Designing a minibinder against a Fusobacterium NAD-binding protein

One isoleucine stands out at this site. The last of three in a row on a target strand, it offers a binder both backbone hydrogen bonds and a hydrophobic side chain. The target is an NAD-binding protein from Fusobacterium, possibly a single domain of it. All structures and binding changes here are computational predictions, not experimental observations.

Target sequence: MEADEIEKYTLLLANIERAEIIITATNDDNTNLMITQIAKKICNVPKVIARVFDPTRQKLYEDFGIETISPISLSIEKFKSLV

Starting binder, 64 residues: MLEIVKLIAEALGIKASDISEFDIDDEEGLSKLPKPDDENTKTIIILEEDENGILYFAFPYKKN

This is the structural model for those sequences.
């Protein structure tokens, strides 16, 4: 069980290392953060971008050098522009 | 292919035929693709999730 998960992450890392830009857009913010941290810090991928549903996490990502996009933050900006 | 990956690729001018799709556990993944021979061409990977798990979408992007 845990060994199977480690093998899956090893395969993920091998593919990530070949990329110059990684965008993580899974449905789980924790998964997106984990993958982009691995890509940036371990695999030395030059550019990593995470989709983040919870906008309160964006500062944490930025502190790790990860660019983020938040659908909620974008929606708030749109609401602000319409009122 | 998921709709948002298609929309991103279209915005970047990437043909659908140039987009490669892999499962997360595909060991050969990107190694099946020729490496870009132009230093201005970058490999972009998008990780997205469908009902069966995480998928990789890979495509070359040439920045002008």
């Amino acid at each position: 069980m845990e060994a199977d998960e480690i093998e899956k992450y090893t395969l993920l890392l091998a593919n990530i290392e070949r990329a110059e830009i990684i965008i993580t857009a899974t449905n789980d913010d924790n998964t997106n953060l984990m993958i982009t941290q691995i890509a940036k810090k371990i695999c030395n991928v030059p550019k990593v971008i995470a989709r983040v549903f919870d906008p309160t996490r964006q500062k944490l990502y930025e502190d790790f050098g990860i660019e983020t996009i938040s659908p909620i933050s974008l929606s708030i900006e749109k609401f602000k522009s319409l009122v | 292919m998921l709709e948002i990956v298609k929309l991103i690729a279209e915005a970047l001018g990437i043909k659908a035929s140039d987009i490669s799709e892999f499962d997360i556990d595909d060991e050969e993944g990107l190694s099946k693709l020729p490496k870009p021979d132009d230093e201005n061409t970058k490999t972009i990977i998008i990780l997205e999730e469908d009902e069966n798990g995480i998928l990789y979408f890979a495509f070359p992007y040439k920045k002008n």

That isoleucine is target Ile23. The binder's second strand pairs with this stretch through Thr43, Ile45 and Leu47, while Ile44 and Ile46 rest on target Ile21 and Ile23. The starting binder is our first lead.

1. Ser31 to Trp with Leu47 to Phe leaves a predicted binder about as good as the current lead. Trp31, on the second helix, only grazes target Arg18. Phe47 keeps leucine's contacts with target Thr24 and Ile35 and adds Leu12, Ile16 and Ile22. Contacts elsewhere are both gained and lost, and neither mutation is kept.

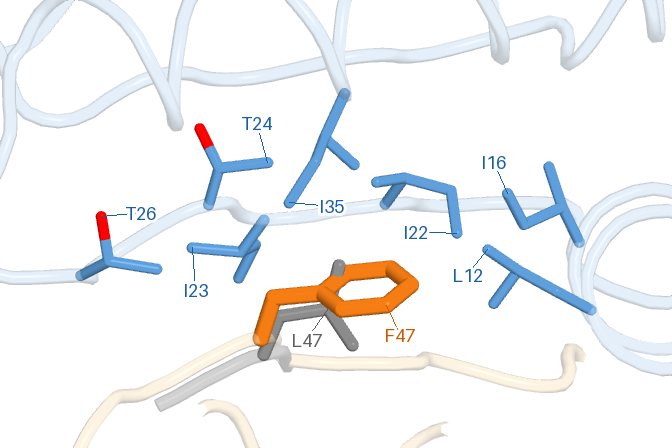
Leu47 to Phe near target Leu12, Ile16, Ile22 and Ile35, with the old side chain gray, the new one orange and target residues blue. The close-ups each come from a single predicted structure, whose polar contacts are dashed; the text goes by what most predictions agree on, which may be fewer bonds.

2. With Ile45 to Thr and Glu48 to Asp, the binder is expected to bind far less tightly. Ile45 lies on target Ile22, whereas Glu48 hardly meets the target. The mutant cannot be placed reliably. A polar threonine in the hydrophobic strand pairing is a plausible cause, though the two effects cannot be separated.

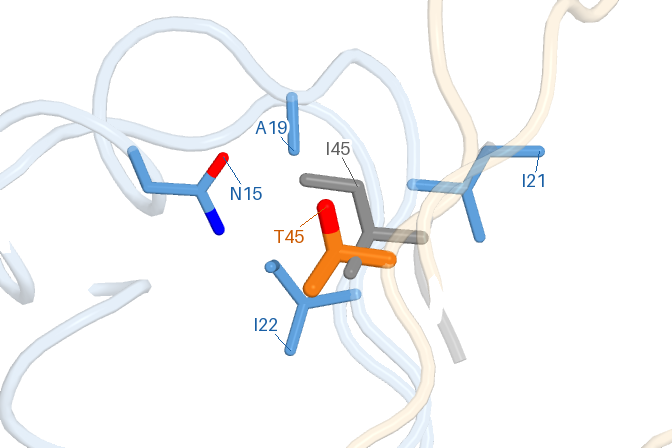
Ile45 to Thr beside target Ala19, Ile21 and Ile22.

3. Bearing Ile44 to Ala, Ile46 to Phe and Tyr56 to Lys, the binder is predicted to bind much less strongly. The original side chains cover target Ile21, Ile23 and Leu12, respectively. No dependable binding mode emerges, and shrinking the first, enlarging the second or charging the third could each be responsible.

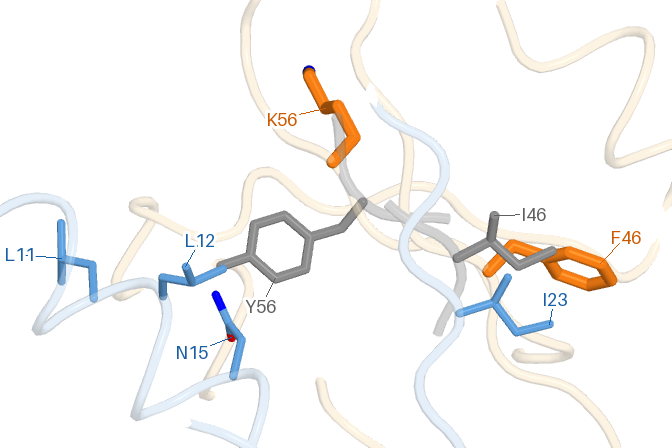
Tyr56 to Lys and Ile46 to Phe, overlaid on the earlier design's pose, near target Leu12, Asn15 and Ile23.

4. Lys42 to Val renders the modelled binder stickier toward the target. Both side chains lie against target Glu20, and new hydrogen bonds link binder Leu30 to target Arg18 and binder Tyr56 to target Asn15. Valine favors strand conformations and may steady this end of the pairing. The mutant becomes the current lead.

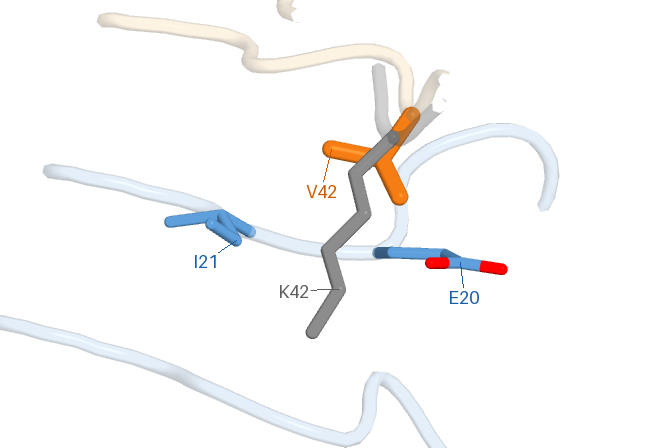
Lys42 to Val beside target Glu20 and Ile21.

5. Predicted engagement by the Ile4 to Val mutant persists essentially unchanged. On the first helix, isoleucine leans on target Arg51, while the shorter valine only brushes Arg51 and Ala25. This contact seems to contribute little, and Ile4 stays.

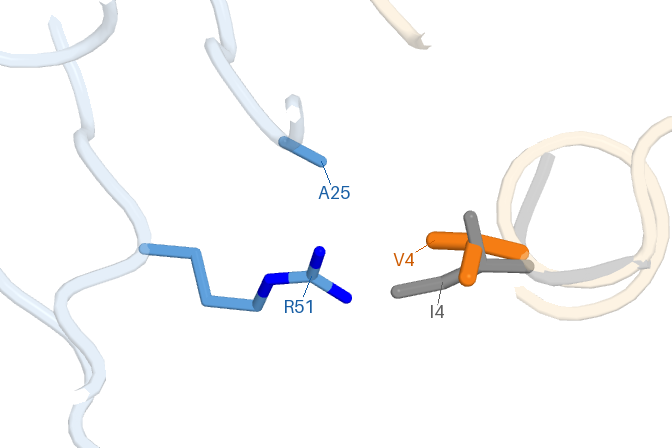
Ile4 to Val near target Ala25 and Arg51.

6. Glu49 to Asn is predicted to reduce affinity relative to the current lead. Like glutamate, this strand-end asparagine contacts target Thr26 and hydrogen-bonds to the Asn27 backbone. Farther away, binder Leu30 loses its hold on target Asn15 and Arg18, although other contacts form, including a salt bridge. The local contacts do not explain the decline.

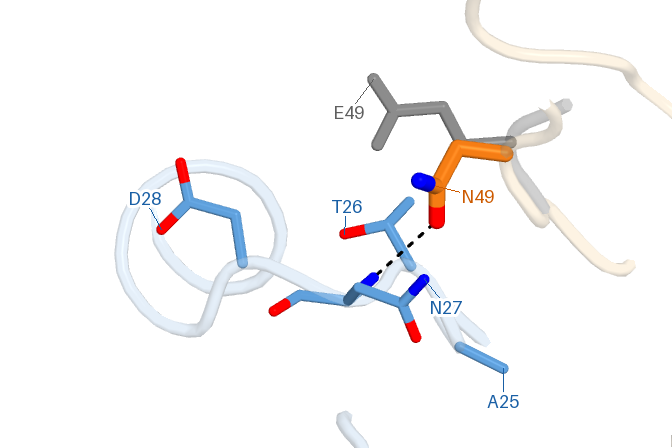
Glu49 to Asn beside target Thr26, Asn27 and Asp28.

7. Glu28 to Gln leaves a weaker binder in the prediction. Glutamate, on the second helix, just reaches target Asn15, and glutamine makes no lasting contact. Binder Ile24 also parts from target Lys8 and Tyr9, and binder Leu47 from Leu12, so removing the charge may act indirectly.

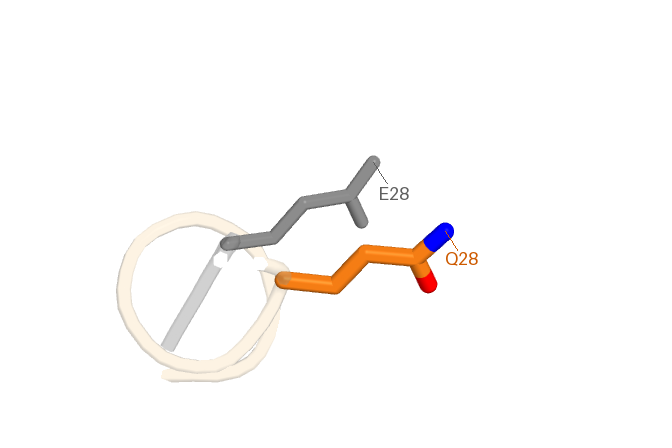
Glu28 to Gln, with no target residue near enough to draw.

8. With Glu49 to Tyr, the binder is expected to bind far less tightly. Glutamate sits against target Thr26 and the Asn27 backbone, but the tyrosine mutant finds no convincing placement. An aromatic ring may be too bulky for this loop.

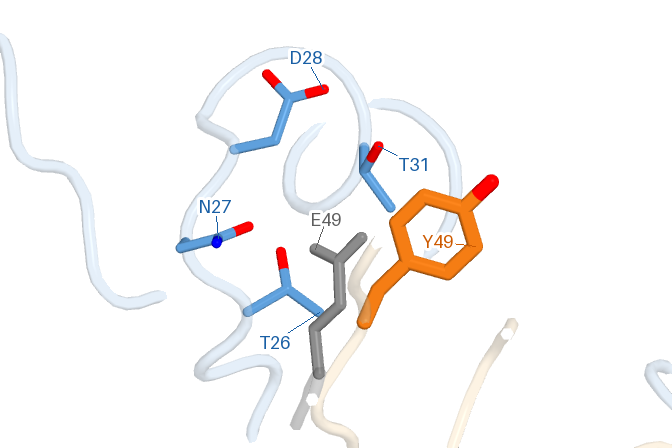
Glu49 to Tyr near target Thr26, Asn27 and Thr31.

9. Bearing Ile54 to Met, the binder has about the same predicted binding strength. On the third strand, the flexible methionine keeps the contact with target Thr26 and also reaches Tyr9, which binder Ile24 gives up. The exchange appears even, and Ile54 stays.

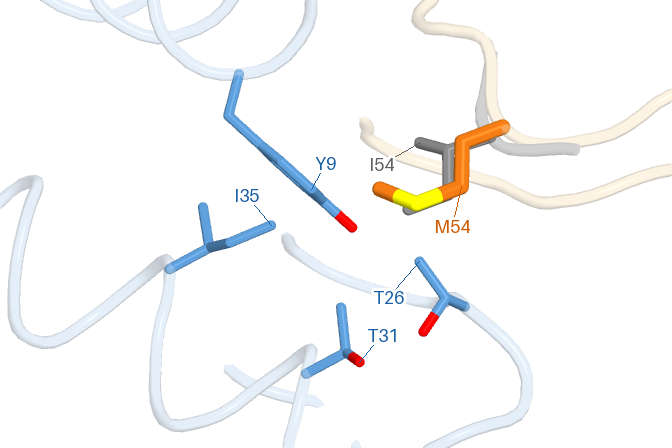
Ile54 to Met near target Tyr9 and Thr26.

10. Val42 to Arg renders the modelled binder less sticky. Arginine keeps the contact with target Glu20 and adds a salt bridge to it. Yet valine outperforms both arginine and lysine, which suggests that a compact, strand-favoring residue is worth more here than a probably exposed charge pair.

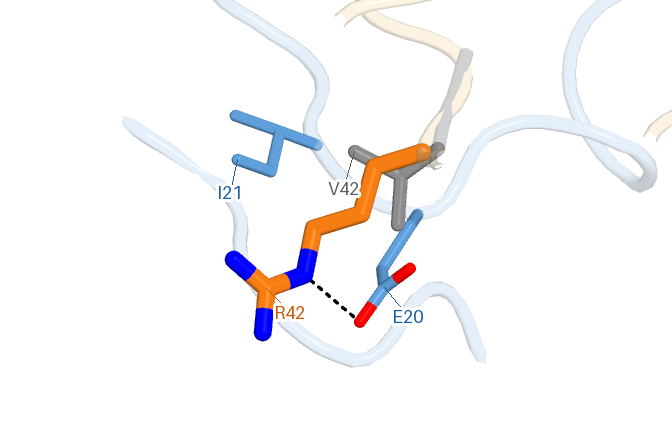
Val42 to Arg beside target Glu20 and Ile21.

11. Engagement by the Tyr56 to Phe mutant is predicted to intensify. On the third strand, tyrosine contacts target Leu12 and hydrogen-bonds to Asn15, while phenylalanine lies against Tyr9 and Leu12. Binder Leu30 loses hydrogen bonds, and binder Asp25 gains a salt bridge to target Lys8. A wholly nonpolar ring may suit this helix face better. The mutant becomes the current lead.

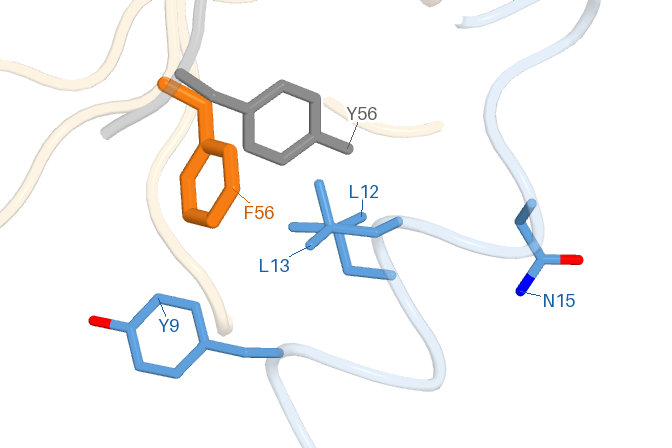
Tyr56 to Phe near target Tyr9, Leu12 and Asn15.

12. Leu30 to Pro with Glu49 to Ser is predicted to enhance affinity. Leucine only skims target Leu12, whereas proline settles against Leu11, Ala14 and Asn15. Serine preserves the hydrogen bond to the target Asn27 backbone and adds another to that residue. Either change could supply the gain, and both enter the current lead.

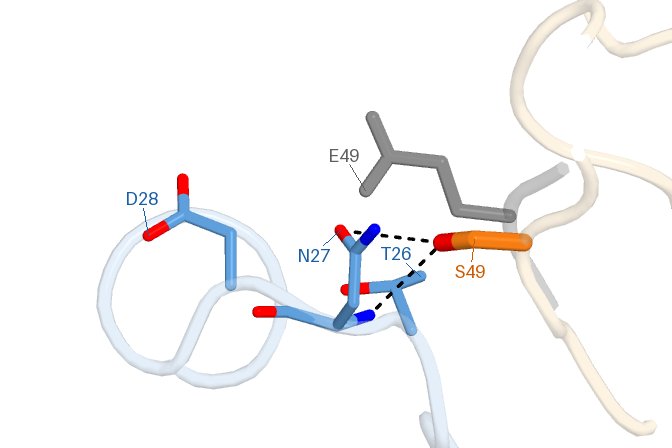
Glu49 to Ser beside target Thr26, Asn27 and Asp28.

13. Ile45 to Leu with Leu47 to Gln leaves a weaker predicted binder. The strand pairing holds, and position 45 trades target Ala19 for Ile16 and Ile22. Gln47 hydrogen-bonds to target Tyr9 and Thr24 but loses Ile35. Burying an amide may cost more than those bonds repay, although Leu45 could share the blame.

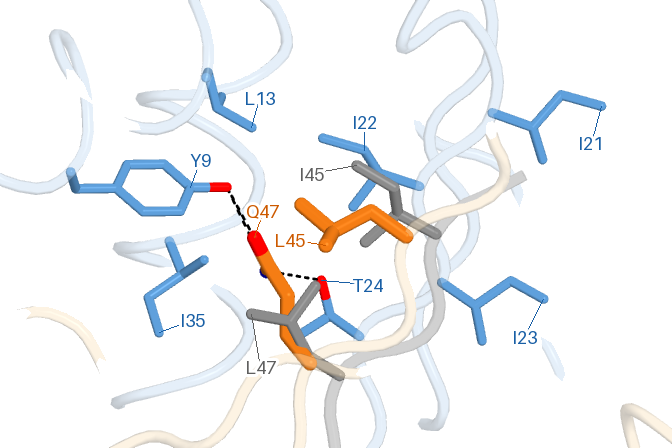
Leu47 to Gln and Ile45 to Leu near target Tyr9, Ile22, Thr24 and Ile35.

14. With Gly29 to Ala, Ile46 to Leu and Leu47 to Phe, the binder is expected to bind about as tightly. Ala29 loses glycine's faint contact with target Asn15, and Leu46 still covers Ile23. Phe47 adds target Tyr9, Leu12, Leu13 and Ile22, but binder Leu33, Ser49 and Ile54 each shed a contact. The current lead stands.

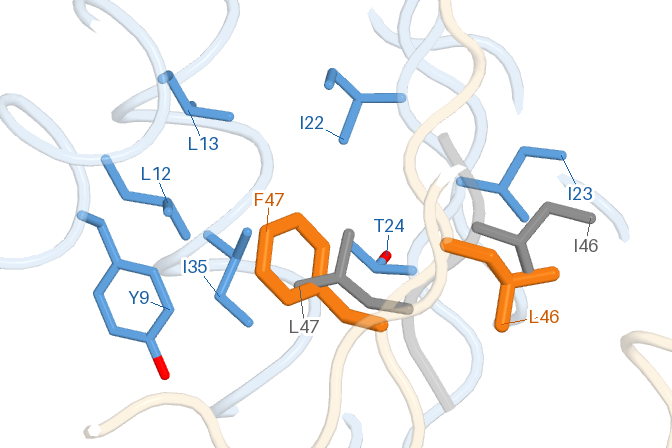
Leu47 to Phe and Ile46 to Leu near target Leu12, Ile22, Ile23 and Ile35.

15. Bearing Phe22 to Glu and Leu47 to Ile, the binder is predicted to bind much less strongly. Ile47 reproduces leucine's contacts, but Glu22, on the first strand, abandons phenylalanine's contact with target Asn15. Replacing that ring with a charge may also disturb the binder's own packing, though neither mutation is tested alone.

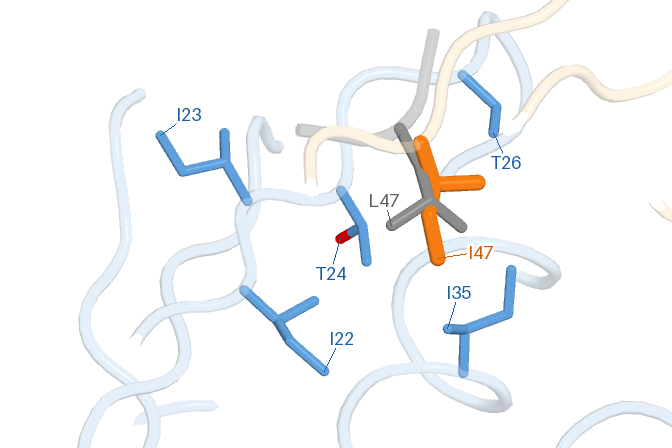
Leu47 to Ile near target Ile22, Thr24 and Ile35.

16. Ser49 to Val renders the modelled binder far less sticky. Valine still touches target Thr26 but, lacking a hydroxyl, loses both hydrogen bonds to Asn27. Binder Ile54 also leaves Thr26. The loop appears to need a polar partner, although the earlier asparagine shows that polarity alone is insufficient.

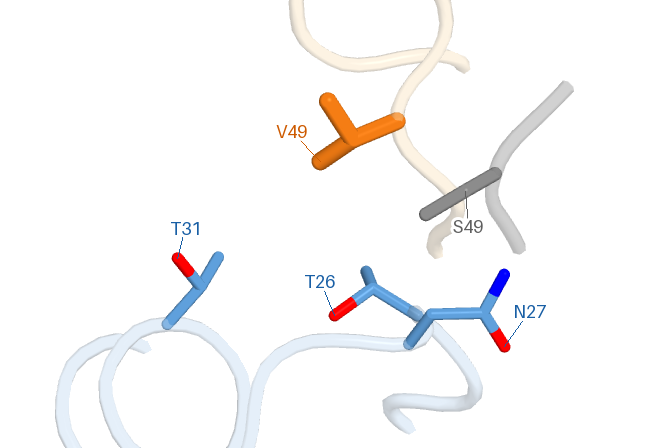
Ser49 to Val beside target Thr26, Asn27 and Thr31.

17. With Gly29 to Ala, Leu47 to Phe and Glu48 to Asn, predicted engagement intensifies. Positions 29 and 48 remain at the fringe, near target Asn15 and Ala25 respectively. Phe47 again adds target Leu12, Ile16 and Ile22. Since it brings no net gain in mutants 1 and 14, credit belongs to the combination, and all three mutations are kept.

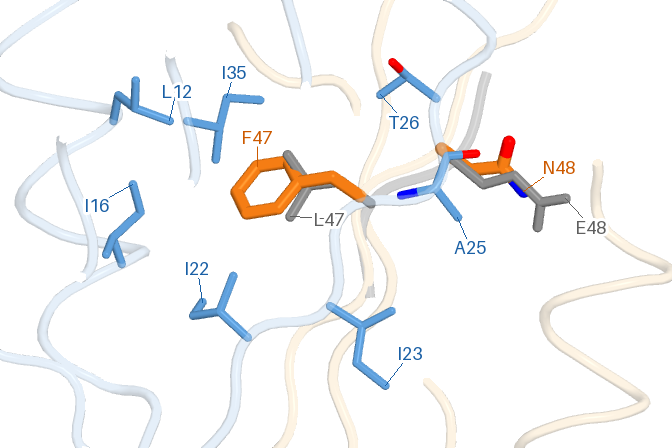
Leu47 to Phe and Glu48 to Asn near target Leu12, Ile16, Ile22, Ala25 and Ile35.

Mutant 17 is the best design overall, with a confidently modelled interface and far stronger predicted binding than the start. It carries Ala29, Pro30, Val42, Phe47, Asn48, Ser49 and Phe56.

Final binder: MLEIVKLIAEALGIKASDISEFDIDDEEAPSKLPKPDDENTVTIIIFNSDENGILFFAFPYKKN

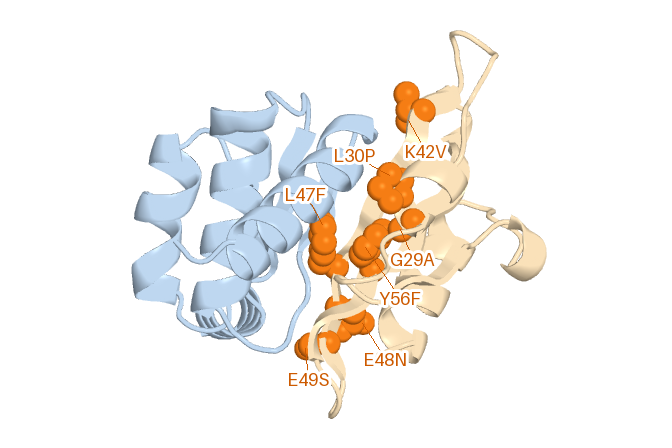
The final complex, with the target pale blue, the binder pale orange and side chains that differ from the start shown as orange spheres.

The predictions favor a binder strand paired with target Glu20 through Ala25, with compact valine at binder position 42 and isoleucines at 44 to 46. In suitable company, phenylalanine at 47 fills the hydrophobic patch around target Leu12, Ile16, Ile22 and Ile35. Against the target helix bearing Asn15, the favored design uses nonpolar rings, Pro30 and Phe56, and it keeps Phe22 and Glu28. At target Asn27, it places a small hydrogen-bonding serine at position 49.

The predictions disfavor long basic residues at 42 and tyrosine, valine or asparagine at 49. Polar residues at 45 or 47 and charges at 22 or 56 also look risky, though they appear only alongside other mutations. An added salt bridge or hydrogen bond does not by itself make a better predicted binder.